# Reading a minibinder's interface with a nuclear transport factor 2 family protein

The target is a nuclear transport factor 2 family protein from Chitinophagaceae.

Target sequence: MHPKFLRLLLTALLFCSLQNFTMAQTNPEEAAVKACLENYMSGIGDRVEKAFHPSAFMKYVDISTGEFKDVPIADYIARVKAGSGPGKRTIGIQSLNIEGTAANAKIKIETETATLYDYMNMLKINGEWKIVSKIFSRVNK

Starting binder sequence: GLSEEEKEKAKRLKVQRERLALLMKELREAAAAGDKAGARRVISRIIDFVAFVKLSDNQDTGDLLQ

The predicted pose of the binder on its target:
Amino acid sequence: MHPKFLRLLLTALLFCSLQNFTMAQTNPEEAAVKACLENYMSGIGDRVEKAFHPSAFMKYVDISTGEFKDVPIADYIARVKAGSGPGKRTIGIQSLNIEGTAANAKIKIETETATLYDYMNMLKINGEWKIVSKIFSRVNK
Amino acid sequence: GLSEEEKEKAKRLKVQRERLALLMKELREAAAAGDKAGARRVISRIIDFVAFVKLSDNQDTGDLLQ
Repeated sequence: MHPKFLRLLLTALLFCSLQNFTMAQTNPEEAAVKACLENYMSGIGDRVEKAFHPSAFMKYVDISTGEFKDVPIADYIARVKAGSGPGKRTIGIQSLNIEGTAANAKIKIETETATLYDYMNMLKINGEWKIVSKIFSRVNK
Repeated sequence: GLSEEEKEKAKRLKVQRERLALLMKELREAAAAGDKAGARRVISRIIDFVAFVKLSDNQDTGDLLQ
């Protein structure tokens, strides 16, 4: 076996191991951010309310009319609380990026009739992670 | 007593009534102030809320939680 190849292989394996260990050890905020997103993804009114900062908004362009919609988060939360639940869907986090006290997340939602993507901006405010903006797109099937 | 389903429906109806009352108050305030653009925005919010509640009662709400 060529000595230089063995050294390169061992260095690469060590680097990959350190990268994985370092990421796992240094991101306690990931669990807290995910807990906030899980509250939102639950579709349960009281949990959805906990996920949002009161100043948050939901904004989107209605694909059927082209109309810009600007929804105060209290209206959205009331819709969730007034409804009978989220219905049949699959929902999950596609990506999550955290830097200090700020984060963003992409959430994919699949229903029988549509695929939707949420883009969430989040902040750590008074020690708690909260969603401060929700925008989304809808693609009909 | 009331079933869990009946208790849950009562909670949803209470939320509906309270939200609509607040939106109607905001509409009256915008109208009294002569804020035509504000009044139009509140009317749109009322229409959207009523549409959501109606669809939630009768259809899959996955499309509406967005």

Every structure and effect on binding here is computed rather than measured.

## Helix 1 and the C-terminal tail

Problem: Binder Q16, in helix 1, rests on target A82. The binder's last residue, Q66, touches target I109 and L116, and its backbone hydrogen-bonds to K134. How do Q16R and Q66N alter binding?

Solution: They boost predicted binding, and this mutant becomes the baseline. R16 adds a hydrogen bond to the backbone of target A82, while the shorter N66 trades target I109 for F136 and hydrogen-bonds to D118. Either new bond could explain the gain.

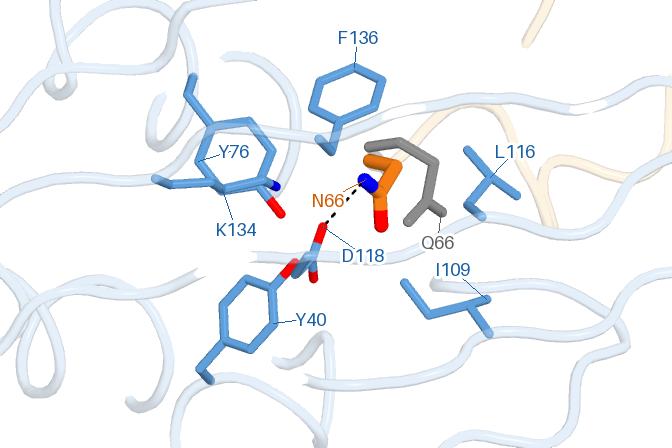
Q66N, with the old side chain gray, the new one orange, and target residues including L116, D118 and F136 blue. These views use one predicted model apiece and draw its polar contacts as dashes; the description keeps to bonds found in a majority of the models.

Problem: Binder R16 bonds to target A82, R45 in helix 2 forms a salt bridge with target D75, and N66 bonds to target D118. Do R16E, R45N and N66V leave binding intact?

Solution: No, predicted binding suffers badly, and no reliable bound arrangement emerges. Each change removes chemistry that its old contact needs, so all three may contribute.

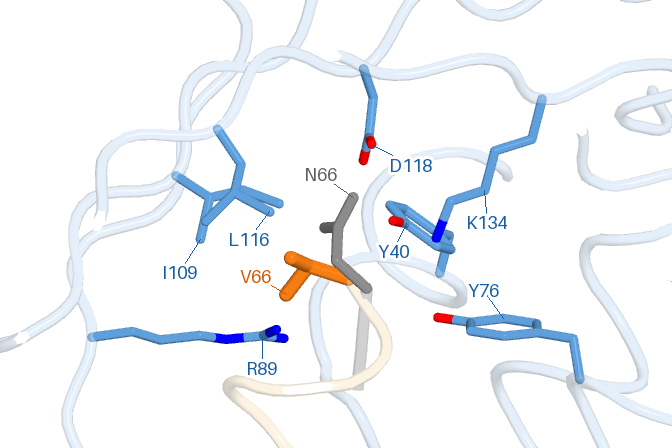
N66V amid target I109, L116, D118 and K134.

Problem: Binder R16 bonds to target A82, S56 in helix 2 to target S84, and the backbone of tail residue G62 to target P86. Do R16M, S56D and G62N undermine the baseline?

Solution: Yes, modelled binding weakens. D56 still bonds to target S84 and N62 reaches the backbone of target G87 and K88, but M16 merely rests on target A82. Losing arginine's hydrogen bond, or glycine's flexibility, may outweigh the additions.

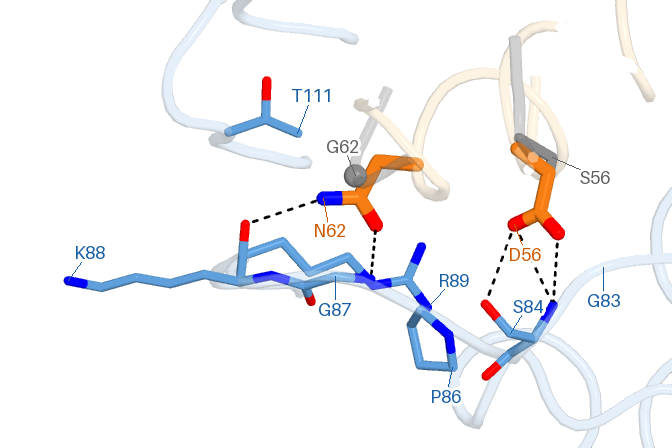
G62N and S56D beside target S84, P86, G87 and K88.

Problem: Binder R19 pairs with target D75, T61 bonds to the backbone of target G85, and L65 lies against target V80 and P86. What do R19M, T61I and L65Y do to binding?

Solution: They leave predicted binding about as it is. M19 touches target D75 and A78 without a salt bridge, I61 only grazes target P86, and Y65 adds bonds to the backbone of target S84 and G85. Gains and losses plausibly cancel, and the baseline stays.

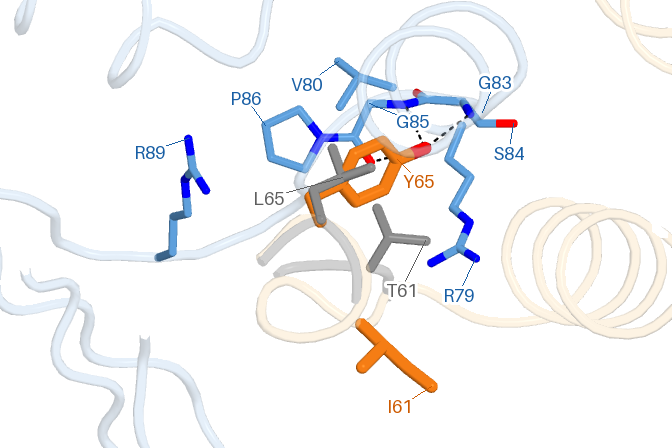
L65Y and T61I near target V80, S84, G85 and P86.

Problem: Binder R12 lies along target A82, G83 and S84, R45 pairs with target D75, and L65 touches target V80 and P86. Does binding survive R12I, R45N and L65T?

Solution: No, it is predicted to fall sharply, leaving no trustworthy contacts to inspect. R45N now features in two heavy losses, hinting that its salt bridge matters, though other changes accompany it both times.

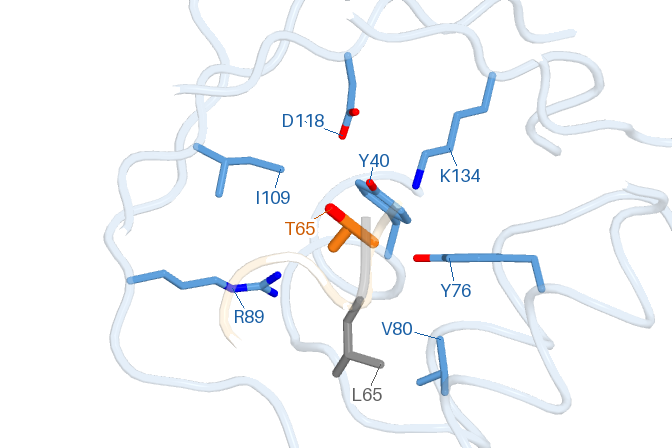
L65T with target Y40, Y76 and V80.

## Helix 2 and the loop beyond it

Problem: Binder F49 sits against target A78, R79 and A82, while loop residue D60 touches target G87 and bonds to the K88 backbone. Do F49S and D60Y undermine what the baseline does well?

Solution: Yes, predicted binding is far poorer, and the binder cannot be placed with confidence. Serine probably cannot fill the space that a phenyl ring occupies, though the bulky Y60 may also interfere.

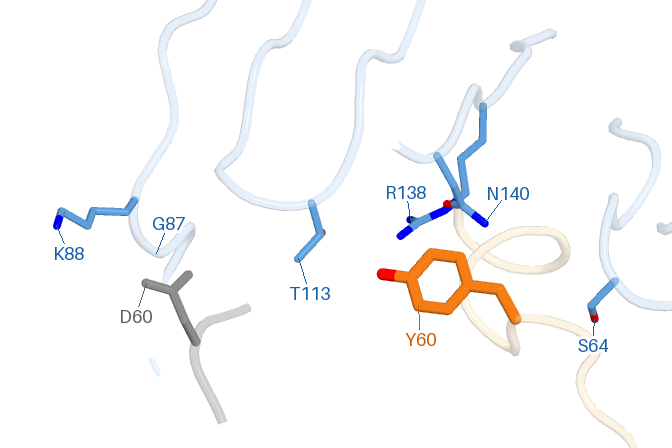
D60Y, with the mutant laid onto the baseline's pose, near target G87 and K88.

Problem: Binder D48 only brushes target K69 and R79, F49 covers target A78, R79 and A82, and N66 bonds to target D118. How do D48E, F49Q and N66W affect binding?

Solution: They greatly erode modelled binding. E48 forms a salt bridge with target K69 and Q49 bonds to target R79, but the phenyl ring's packing is gone. W66 keeps target K134 and F136 while losing L116 and D118. The new polar contacts apparently cannot repay these losses.

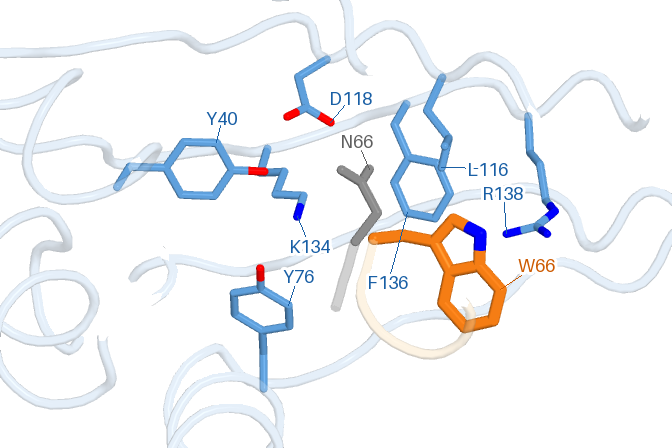
N66W among target L116, D118, K134 and F136.

## Helix 1 against the target's helix

Problem: Binder E8 has no lasting partner, R19 pairs with target D75 and touches A78, and S56 bonds to target S84. Do E8A, R19Y and S56A leave binding intact?

Solution: Yes, and they improve it in the prediction, so all three enter the baseline. Y19 lies across target A74, D75 and A78, hydrogen-bonding to both the side chain and backbone of D75. Neither new alanine makes a steady contact. Tyrosine's combination of a flat ring and a hydroxyl is a likely benefit, although the alanines may help by stabilizing the binder's helices.

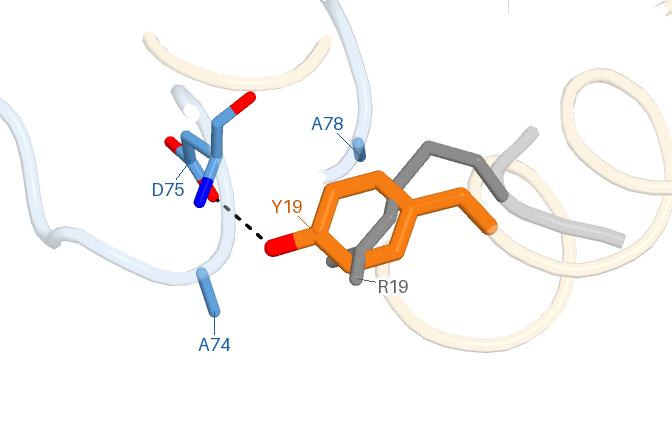
R19Y against target A74, D75 and A78.

Problem: Binder K11 now forms a salt bridge with target D46, while T61 touches target G83 and bonds to the backbone of S84 and G85. Do K11Y and T61Y undercut this baseline?

Solution: Yes, computed binding drops steeply, with no dependable placement. Isoleucine at 61 is tolerated in an earlier mutant, so tyrosine's bulk or the lost charge at 11 seems a likelier cause than the missing threonine hydroxyl.

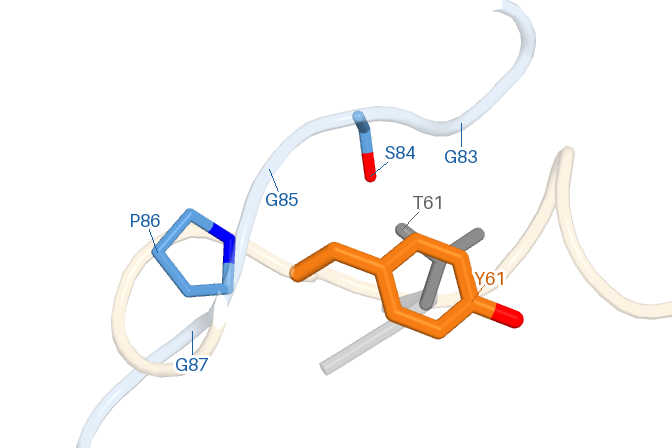
T61Y, with the mutant overlaid on the baseline's pose, beside target G83 through G87.

Problem: Binder R12 touches target A82 and G83, Y19 bonds to target D75, and F49 covers target A78, R79 and A82. What happens to binding with R12K, Y19E and F49L?

Solution: It erodes severely in the prediction, and the complex is too uncertain to interpret. E19 would bring a negative charge near target D75, so repulsion may compound the loss of two aromatic rings.

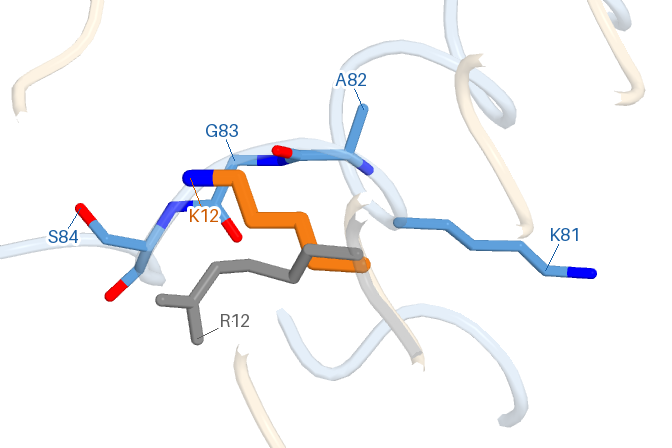
R12K, with the mutant placed in the baseline's pose, near target K81 through S84.

Problem: Binder Y19 spans target A74, D75 and A78, and N66 meets target L116, D118 and K134. Do Y19I and N66V preserve binding?

Solution: No, they greatly impair predicted binding. I19 touches only target A78. V66 keeps target L116 and K134 and adds F136, but cannot bond to D118. Both changes put a hydrocarbon where a hydrogen-bond donor meets a target aspartate, which probably explains the cost.

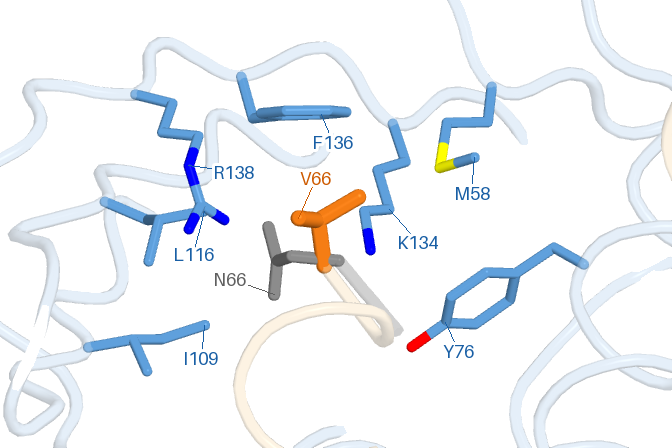
N66V beside target L116, K134 and F136.

Problem: Binder R12 rests on target A82 and G83, and F49 on target A78, R79 and A82. With Y19 retained, do R12K and F49L undermine the baseline?

Solution: Yes, modelled binding declines, though less than with Y19E included, which implicates that change in the larger loss. K12 touches target A82 and bonds to S84, but L49 finds no stable partner, and the binder's links to target D46 and D118 disappear. Leucine may lack the ring's reach.

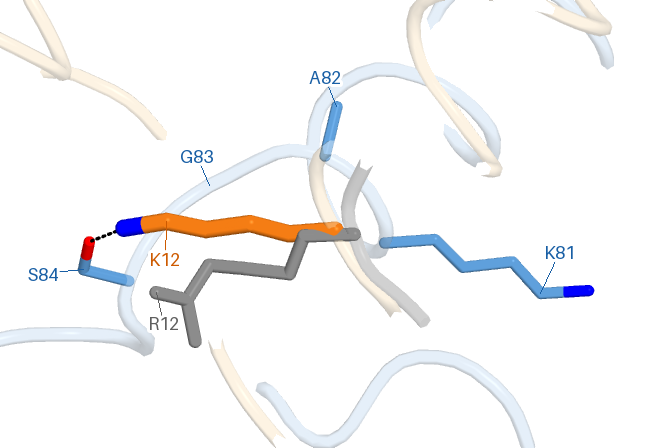
R12K alongside target A82, G83 and S84.

## Around binder F52 and the tail

Problem: Binder D48 pairs with target K69, and F52 covers target R79, A82 and G83. Binder L65 touches target R79 and V80, with its backbone bonded to Y76. How do D48P, F52L and L65F shift binding?

Solution: They sharply reduce predicted binding. P48 and L52 touch only target R79, while F65 spreads over target G43, V80, G85 and P86 but loses the Y76 bond. Proline removes a salt bridge and may distort helix 2, and the smaller L52 could add to the damage.

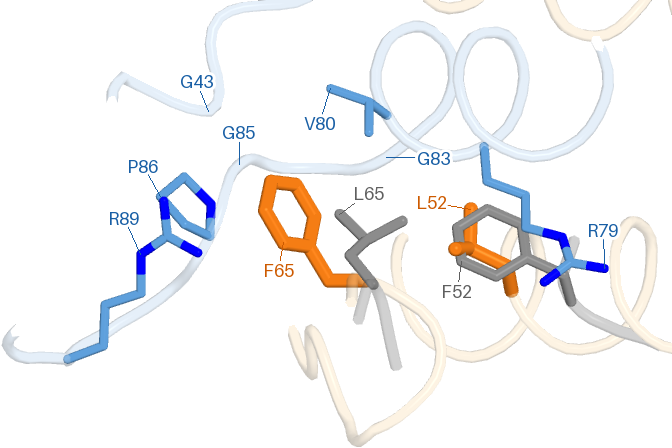
L65F and F52L with target G43, R79, V80 and P86.

Problem: Binder V15 nestles against target K81 and A82, and D63 hydrogen-bonds to target T111, T113 and R138. Do V15R and D63H leave binding intact?

Solution: No, computed binding weakens. R15 gains a salt bridge with target D46 but leaves A82, and H63 keeps only its backbone bond to target R138. A compact nonpolar residue may suit position 15 better, though this mutant cannot separate the two changes.

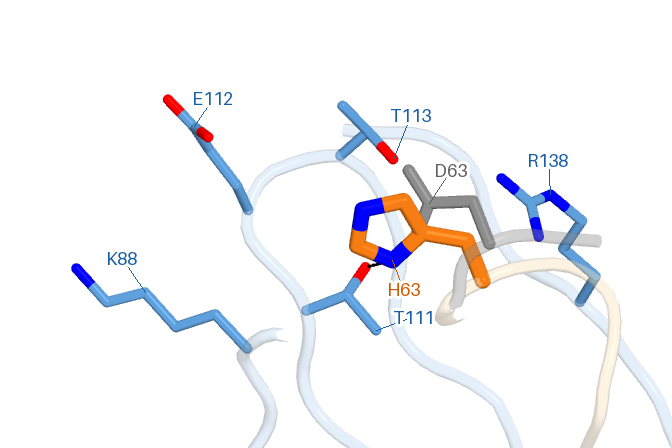
D63H near target T111, T113 and R138.

Problem: Binder V15 touches target K81 and A82, F52 covers target R79, A82 and G83, and N66 bonds to target D118 and K134. Do V15E, F52P and N66Q undermine the baseline?

Solution: Yes, predicted binding is much worse, and the binder sits differently. E15 touches only target K81, while P52 and Q66 make no lasting contact. Glutamine at 66 engages the target in the starting design, so a helix-breaking proline or the new charge at 15 is more suspect.

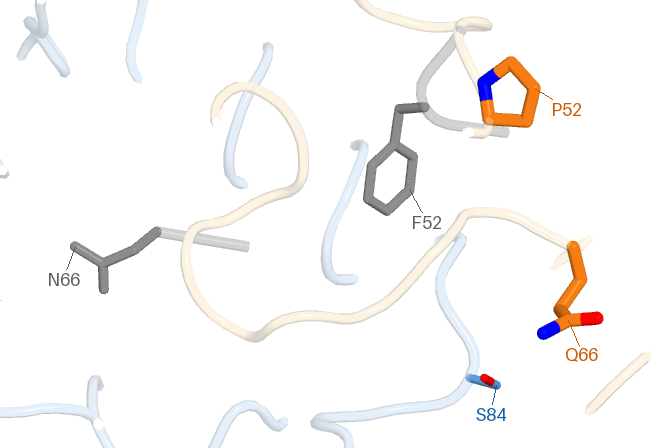
N66Q and F52P near target S84, with the old binder laid onto the new pose.

Problem: Binder F52 lies on target R79, A82 and G83, and D63 bonds to target T111, T113 and R138. What effect do F52W and D63S have on binding?

Solution: Predicted binding is essentially unchanged, and the baseline stays. W52 covers the same patch, while S63 retains only the backbone bond to target R138. The bonds to the target's threonines therefore look dispensable, unless tryptophan compensates for them.

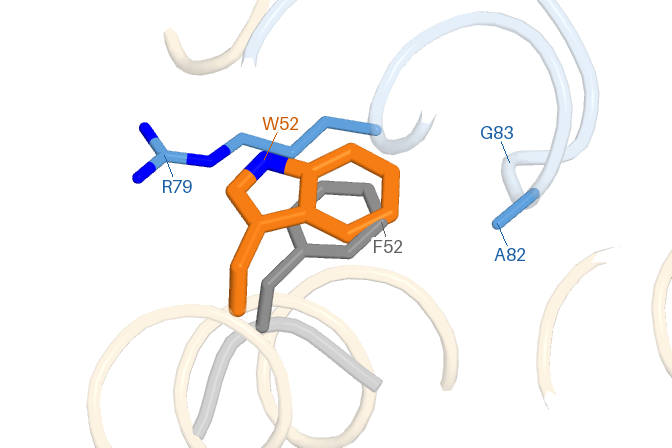
F52W against target R79, A82 and G83.

## The whole interface

The best design carries E8A, Q16R, R19Y, S56A and Q66N. Its interface is confidently modelled, and its predicted binding is far better than that of the starting design.

Final binder sequence: GLSEEEKAKAKRLKVRREYLALLMKELREAAAAGDKAGARRVISRIIDFVAFVKLADNQDTGDLLN

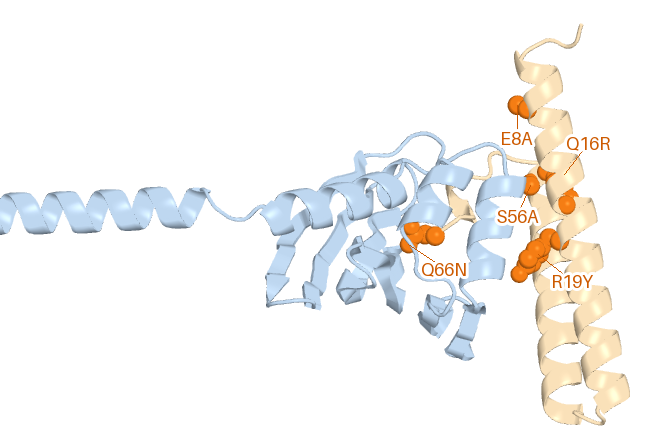
The final complex, with the target pale blue, the binder pale orange, and side chains that differ from the start as orange spheres.

The predictions favor a binder that covers the target's helix from A74 to A82 with aromatic rings: tyrosine at binder position 19, where it also bonds to target D75, phenylalanine at 49, and phenylalanine or tryptophan at 52. Compact V15 and the arginines at 12 and 16 gather around target A82. At the edges, binder K11, R45 and D48 complement the charges of target D46, D75 and K69.

In the tail, they favor asparagine at 66 to reach target D118, and leucine or tyrosine at 65 with its backbone bonded to target Y76. Binder positions 56 and 63 seem more forgiving, accepting alanine and serine respectively.

Because every mutant combines changes, these preferences remain inferences. The predictions argue against proline in helix 2, nonaromatic residues at 49, a negative charge facing target D75, and nonpolar replacements for binder N66.